Student: How does a nanobody grip a largely helical surface where amide and charged side chains lie among hydrophobic ones? That is the problem at this site on the FDX-ACB domain of the Staphylococcus haemolyticus phenylalanine--tRNA ligase beta subunit.

The target is: PKFPGVTRDIALEVNHDVPSSELKQIIHNNGEDILQSTLVFDVYEGEHLEKGKKSVAIRLNYLDTEDTLTDERVSKIHDKILEALQAQGATIR

The starting binder is: QLQLVESGGGLVQAGGSMRLSCAASRNIKYLVMGWHRQAPGKQRELVAKIGILATEYADSVKGRFTISRDNTKNTVYLQMNSLKVEDTAVYYCAAYNPGTKESYWGQGTQVTVSS

Predicted starting complex, target first:
């Protein structure tokens, strides 16, 4: 790519039966033109989680193919994604 | 534009069970669906809600009530077990669209729990 990308990792607490594809769908629906990819890189259940919940770690890669991304623009879109996930019941860890 | 119609309410003895249904006139997959209730003289309170990623329950109903949905039938359910007199209220189905931030409400169904 011509310009550097920006990576953000998030961890979400969701119901244990939620497939990763549902998480990715919500994220991509809200990532606009700069969200290039998502990767689920960890899934775990620990004693600090509510019964029936799991924690899913996701790496979000942001890229603008025509310019360098600003922290402000990335943060705005990233917050939009987090808001959409929370509206559907996720807890951001 | 979204119509919600509740059914399943009525009279039940304490300790009994009842299942409420809420039929929606349109696709509900991306809506946050829920049940609220209002007892006489009290404010409307959240009972349960269901999103794509998780469910949430009021503390007073945890372990006794279960919210579920069938997206193919555009229907949301509230299974109420171990009912108490305190659960007596009008129960309302609600839908929230996070994209438009619009809320929709049904007309309500009466649940009466007798001792």
């Amino acid at each position: 790519p011509k310009f550097p990308g920006v990576t953000r990792d998030i961890a979400l607490e969701v119901n244990h039966d939620v497939p990763s594809s549902e998480l990715k769908q919500i994220i991509h629906n809200n990532g606009e033109d700069i969200l290039q990819s998502t990767l689920v890189f960890d899934v775990y259940e620990g004693e600090h989680l509510e019964k029936g919940k799991k924690s899913v770690a996701i790496r979000l890669n942001y890229l603008d193919t025509e310019d360098t991304l600003t922290d402000e623009r990335v943060s705005k879109i990233h917050d939009k994604i987090l808001e959409a996930l929370q509206a559907q019941g996720a807890t951001i860890r | 534009q979204l119509q919600l119609v509740e059914s399943g309410g009525g009279l039940v003895q304490a300790g009994g069970s009842m299942r409420l249904s809420c039929a929606a006139s349109r696709n509900i997959k991306y809506l946050v669906m829920g049940w609220h209730r209002q007892a006489p003289g009290k404010q409307r309170e959240l009972v349960a809600k269901i999103g794509i990623l998780a469910t949430e329950y009021a503390d007073s109903v945890k372990g006794r009530f279960t919210i579920s949905r069938d997206n193919t039938k555009n229907t949301v359910y509230l299974q109420m077990n171990s009912l108490k007199v305190e659960d007596t209220a009008v129960y309302y189905c609600a839908a929230y669209n996070p994209g438009t931030k619009e809320s929709y409400w049904g007309q309500g169904t009466q649940v009466t729990v007798s001792s």

Tutor: Every effect described rests on a model's assessment of the interface, so structures and outcomes are computed, not measured. Numbering runs sequentially along each chain. Initially, binder K29 in CDR1 forms a salt bridge with target E22. In CDR2, binder I52 and L53 lie against target I26 and Q88, while binder P98 in CDR3 meets target A87.

Student: Is the trial with K29->Y, A54->H and T55->L predicted to be better, worse or a tie?

Tutor: Worse. Binder Y29 trades the salt bridge for hydrogen bonding and packing with target Q25. Binder H54 keeps alanine's contacts, and L55 loses a faint touch on target N15. No single swap can be blamed.

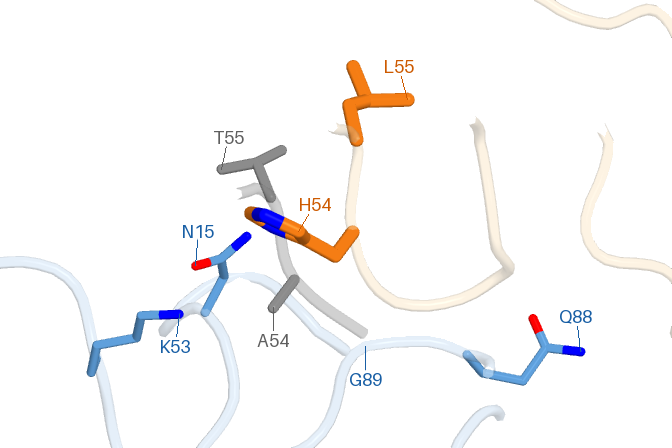
Binder swaps A54->H and T55->L, old side chains gray and new ones orange, with target N15, K53, Q88 and G89 in blue. The close-ups each come from a single predicted structure, whose polar contacts are dashed; the description keeps to bonds found in a majority of the models.

Student: Is G51->A expected to make the binder stick better?

Tutor: Yes, predicted binding improves, and this becomes the running best. Glycine only grazes target Q88, whereas alanine's methyl rests against it, plausibly filling a small gap. Binder T55 also gains hydrogen bonds to target N15 and K53, although two backbone bonds to target Q88 disappear.

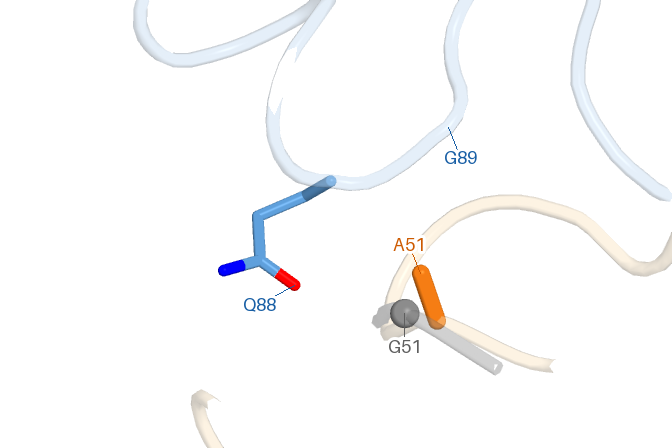
Binder G51->A beside target Q88 and G89.

Student: True or false: Y30->F, A51->G and T55->I together weaken predicted binding.

Tutor: True. Binder F30 keeps the backbone hydrogen bond to target Q88, but the methyl packing goes, as do binder T55's hydrogen bonds. Either loss could matter.

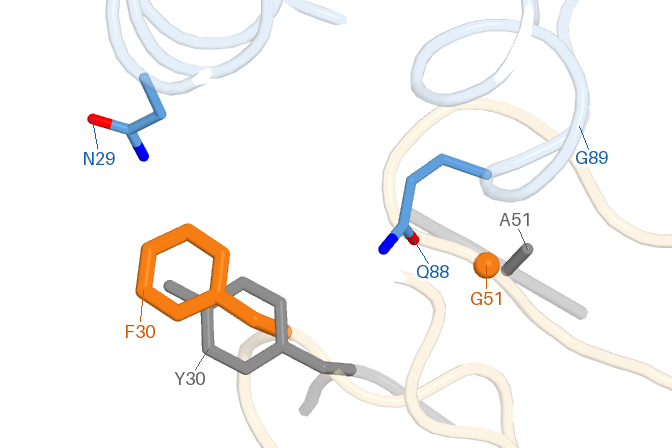
Binder Y30->F and A51->G with target N29, Q88 and G89.

Student: How does the model tag Y30->F, A51->G and N97->D: better, worse or tie?

Tutor: Tie, so the running best stands. Binder G51 loses packing on target Q88, two backbone bonds there return, and binder D97 makes no lasting contact. Threonine stays this time, which casts suspicion on T55->I in the previous trial.

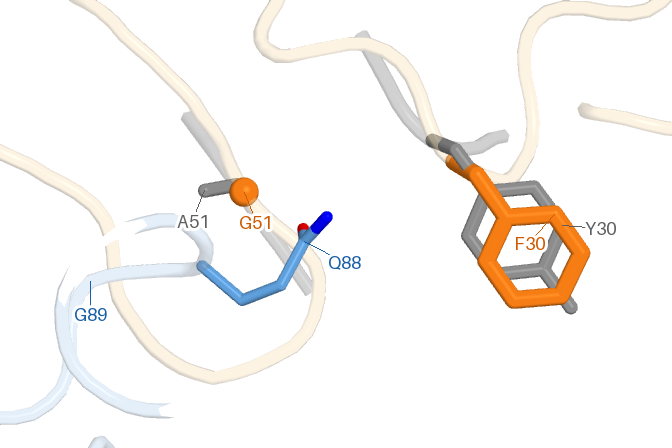
Binder Y30->F and A51->G with target Q88 and G89.

Student: Does Y30->F alone improve the modelled grip?

Tutor: No, predicted binding stays roughly where it was. The backbone bond to target Q88 persists, so tyrosine's hydroxyl seems dispensable here.

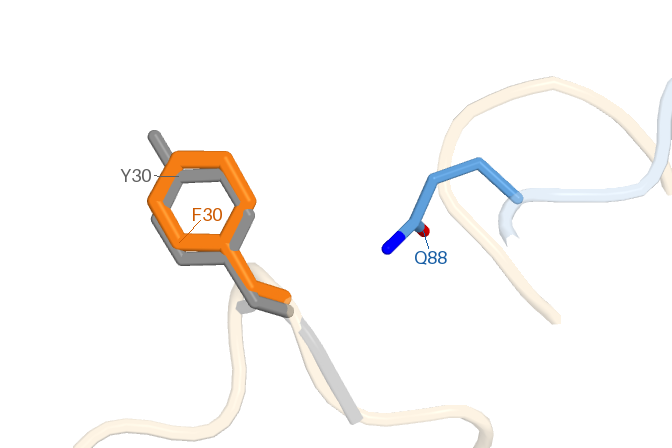
Binder Y30->F near target Q88.

Student: True or false: Y30->L makes a weaker binder in the model.

Tutor: True. That backbone bond survives again, but neighbouring binder K29 loses its salt bridge to target E22. An aromatic ring may support the loop in a way leucine cannot.

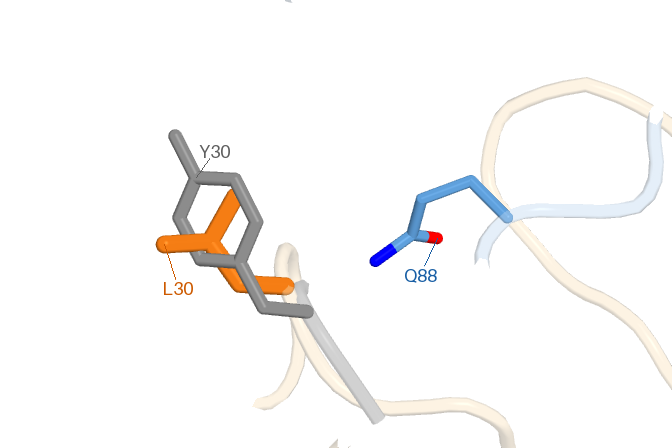
Binder Y30->L near target Q88.

Student: What is the prediction for I52->E: better, worse or tie?

Tutor: Worse. Isoleucine's packing against target E22 and I26 disappears, along with binder K29's salt bridge. The new carboxylate sits close to target E22, and the like charges probably repel.

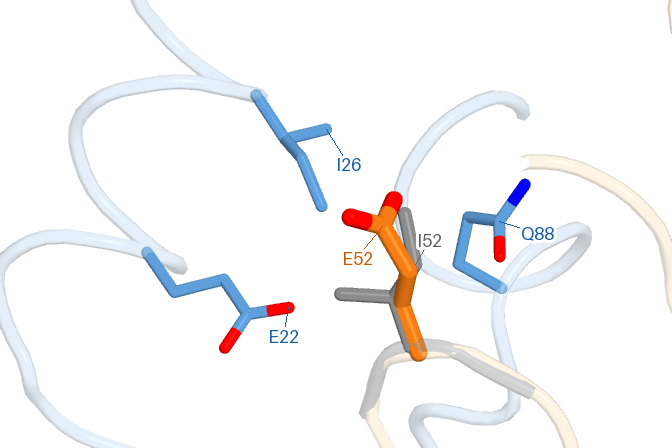
Binder I52->E among target E22, I26 and Q88.

Student: Would K29->Y, I52->L and E102->K make it stick better?

Tutor: No, computed binding is about the same. Binder Y29 replaces the salt bridge with a hydrogen bond to target E22. Leucine keeps only the contacts with target Q88, and binder K102 finds no stable partner. Staying hydrophobic at binder position 52 appears tolerable.

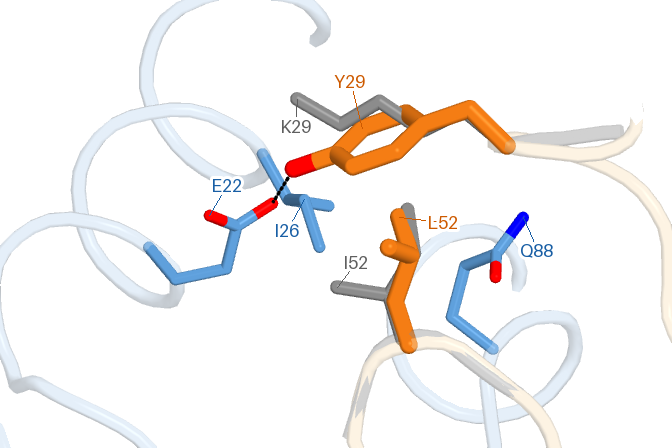
Binder I52->L and K29->Y with target E22, I26 and Q88.

Student: True or false: T55->N weakens predicted binding.

Tutor: True. Threonine's hydrogen bonds to target N15 and K53 give way to a glancing contact with N15. Asparagine is polar too, so threonine's particular geometry probably matters.

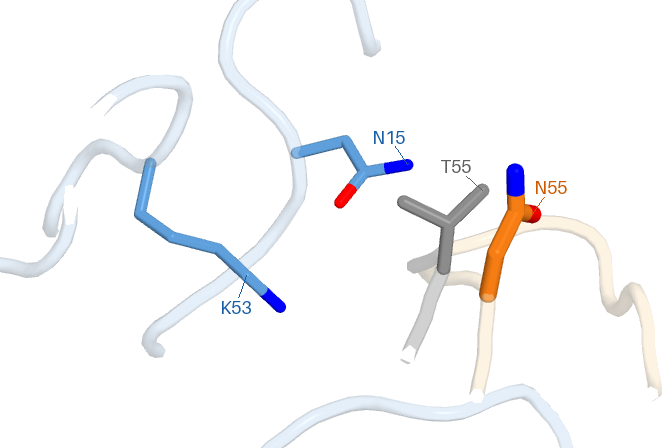
Binder T55->N beside target N15 and K53.

Student: Better, worse or tie for Y30->L, A51->G and N97->D?

Tutor: Worse, by prediction. As with Y30->L alone, the bridge to target E22 breaks. Binder A51's packing and T55's backbone bonds also go, and the returning backbone bonds to target Q88 apparently cannot compensate.

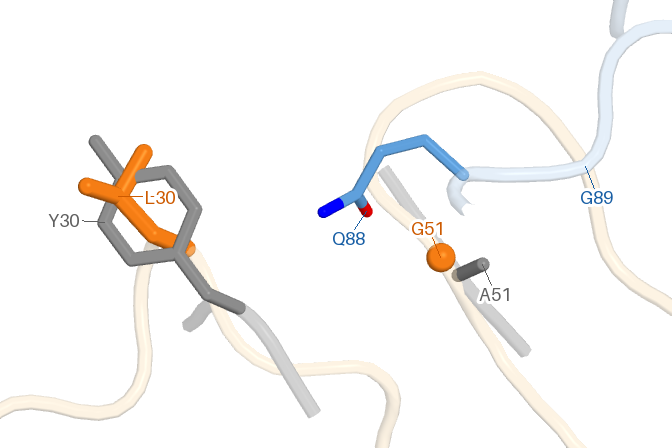
Binder Y30->L and A51->G with target Q88 and G89.

Student: Do Y30->F, T55->I and N97->D help it hold on?

Tutor: No, predicted binding worsens. Binder F30 gains packing on target Q25, and binder K101 pairs with target E83, but isoleucine forfeits threonine's hydrogen bonds. Every trial replacing binder T55 so far fares worse.

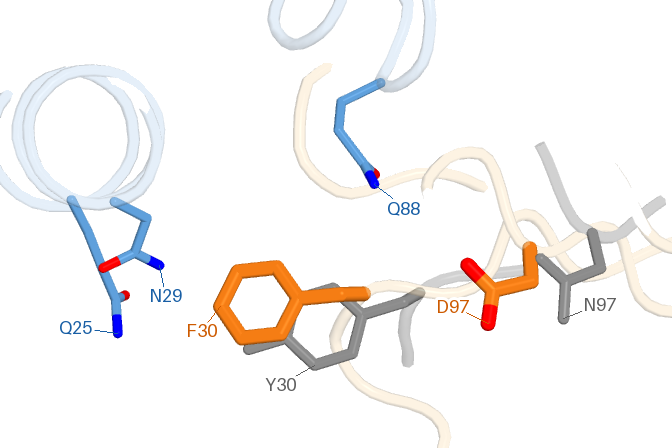
Binder Y30->F and N97->D with target Q25, N29 and Q88.

Student: True or false: Y30->F, E56->D, N97->D and G99->A weaken the binder.

Tutor: False, it is predicted to be slightly stronger, and all four swaps enter the running best. Binder D56 forms a salt bridge with target K53 that the longer glutamate lacks. Binder F30 keeps its backbone bond, while D97 and A99 make no persistent contact. The bridge is a plausible contributor, though no trial isolates it.

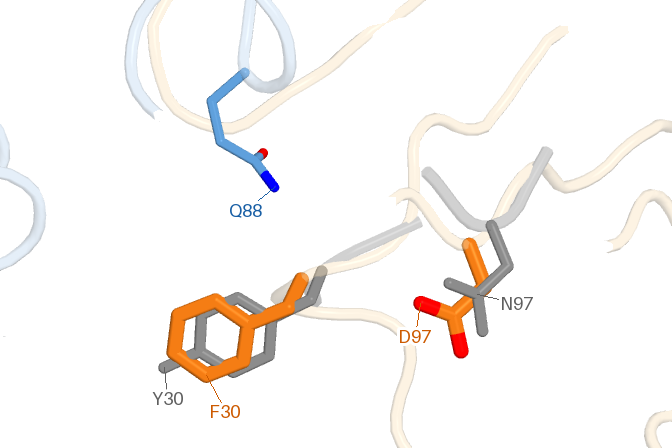
Binder Y30->F and N97->D with target Q88.

Student: Which predicted tag fits K29->Y, A51->G and S103->R: better, worse or tie?

Tutor: Worse. The salt bridge to target E22 becomes a hydrogen bond, the methyl against target Q88 is lost, and binder R103 has no regular partner. Their shares cannot be separated.

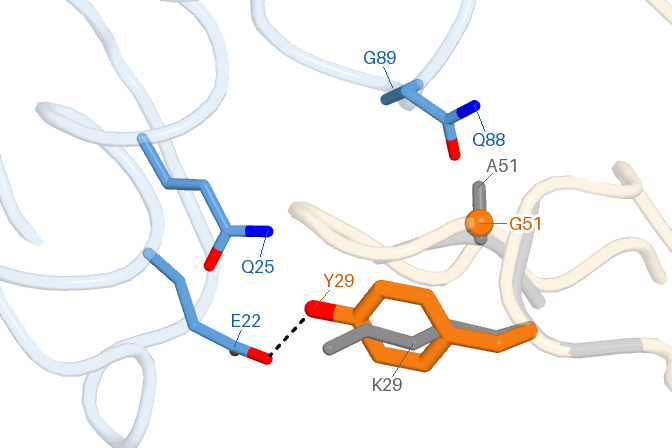
Binder K29->Y and A51->G with target E22, Q25, Q88 and G89.

Student: Do K29->Y, A51->G and K101->G make it stick better?

Tutor: Yes, predicted binding improves, giving a new running best. The pose shifts: binder Y29 leaves target E22 to lie against and hydrogen bond with Q25. Binder F30 settles on target Q25 and N29, and binder V32 reaches target A87. Meanwhile binder G51 only brushes target Q88, and binder L53 releases target V14, N15 and L85.

Flat rings suit flat amide groups, which may favor this pose. Yet the previous trial differs only at binder positions 101 and 103, neither in steady contact, so the contacts do not explain why the two diverge.

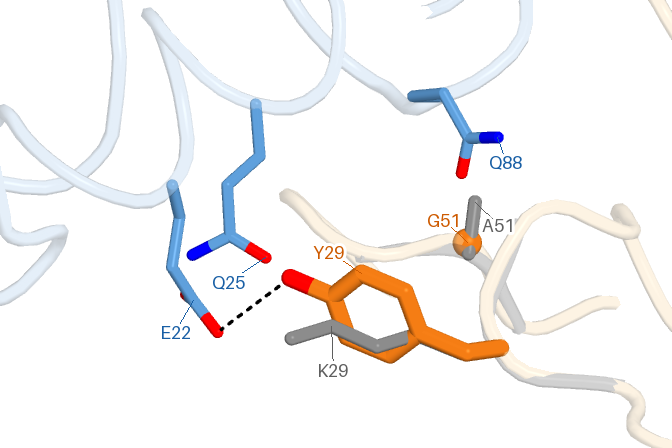
Binder K29->Y and A51->G with target E22, Q25 and Q88, the old binder laid onto the new pose.

Student: True or false: Y29->K, L31->Y, V32->I and S103->R weaken binding.

Tutor: True, it is predicted to be far weaker. Binder K29 regains target E22, but both rings' contacts with the target's amides vanish. Binder I32 loses target A87, and binder Y31 loses a light touch on target Q88. The swaps together appear to undo the shifted pose.

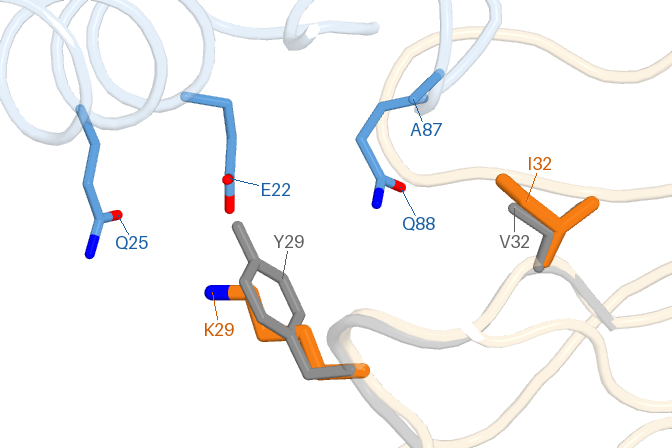
Binder Y29->K and V32->I with target E22, Q25, A87 and Q88, the old binder laid onto the new pose.

Student: Better, worse or tie for F30->Y, D56->E and E102->Q?

Tutor: Far worse in the prediction. Binder Y30 hydrogen bonds to target N29 instead of packing there and on Q25. Binder Y29 loses target Q25, and binder V32 loses target A87. Binder positions 56 and 102 lack stable contacts before and after. The hydroxyl, harmless earlier, may disrupt this pose, but it is not tested alone here.

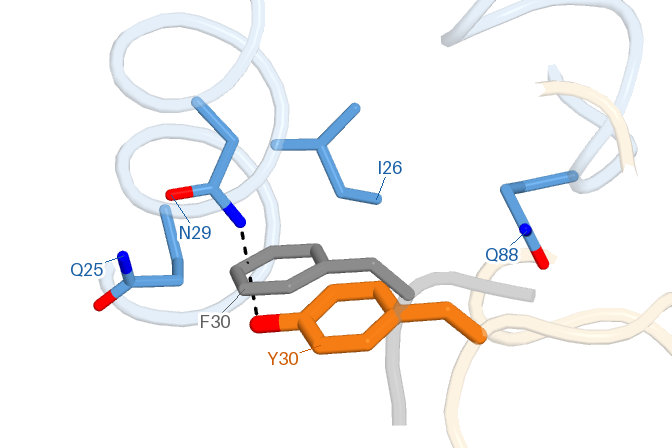
Binder F30->Y with target Q25, I26, N29 and Q88.

Student: Which design is best overall?

Tutor: The one carrying K29->Y, Y30->F, E56->D, N97->D, G99->A and K101->G, with glycine restored at position 51. It is predicted to bind far better than the start, with a confidently modelled interface.

Its sequence is: QLQLVESGGGLVQAGGSMRLSCAASRNIYFLVMGWHRQAPGKQRELVAKIGILATDYADSVKGRFTISRDNTKNTVYLQMNSLKVEDTAVYYCAAYDPATGESYWGQGTQVTVSS

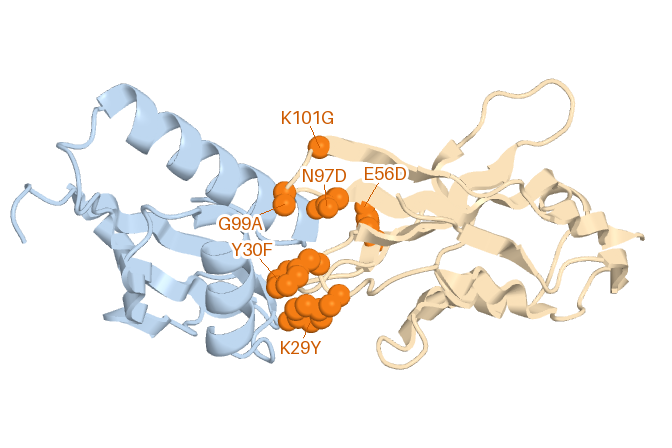
The final complex, target pale blue and binder pale orange, with side chains that differ from the start as orange spheres.

Student: So what does this target want from a binder?

Tutor: The predictions favor surrounding target Q88, with backbone hydrogen bonds involving binder positions 30, 52, 53 and 54. They favor hydrophobic binder I52 and L53 over target I26, aromatic binder Y29 and F30 against target Q25, and binder V32, Y96 and P98 around target A87. Binder A99 adds a backbone bond to target K80. Alanine at binder position 51 helps the initial pose, while glycine serves in the final one.

They also favor keeping binder T55, although its hydrogen bonds are absent from the final interface. They disfavor a negative charge at binder position 52, leucine at 30 and, once that ring packs against the target, possibly tyrosine there too.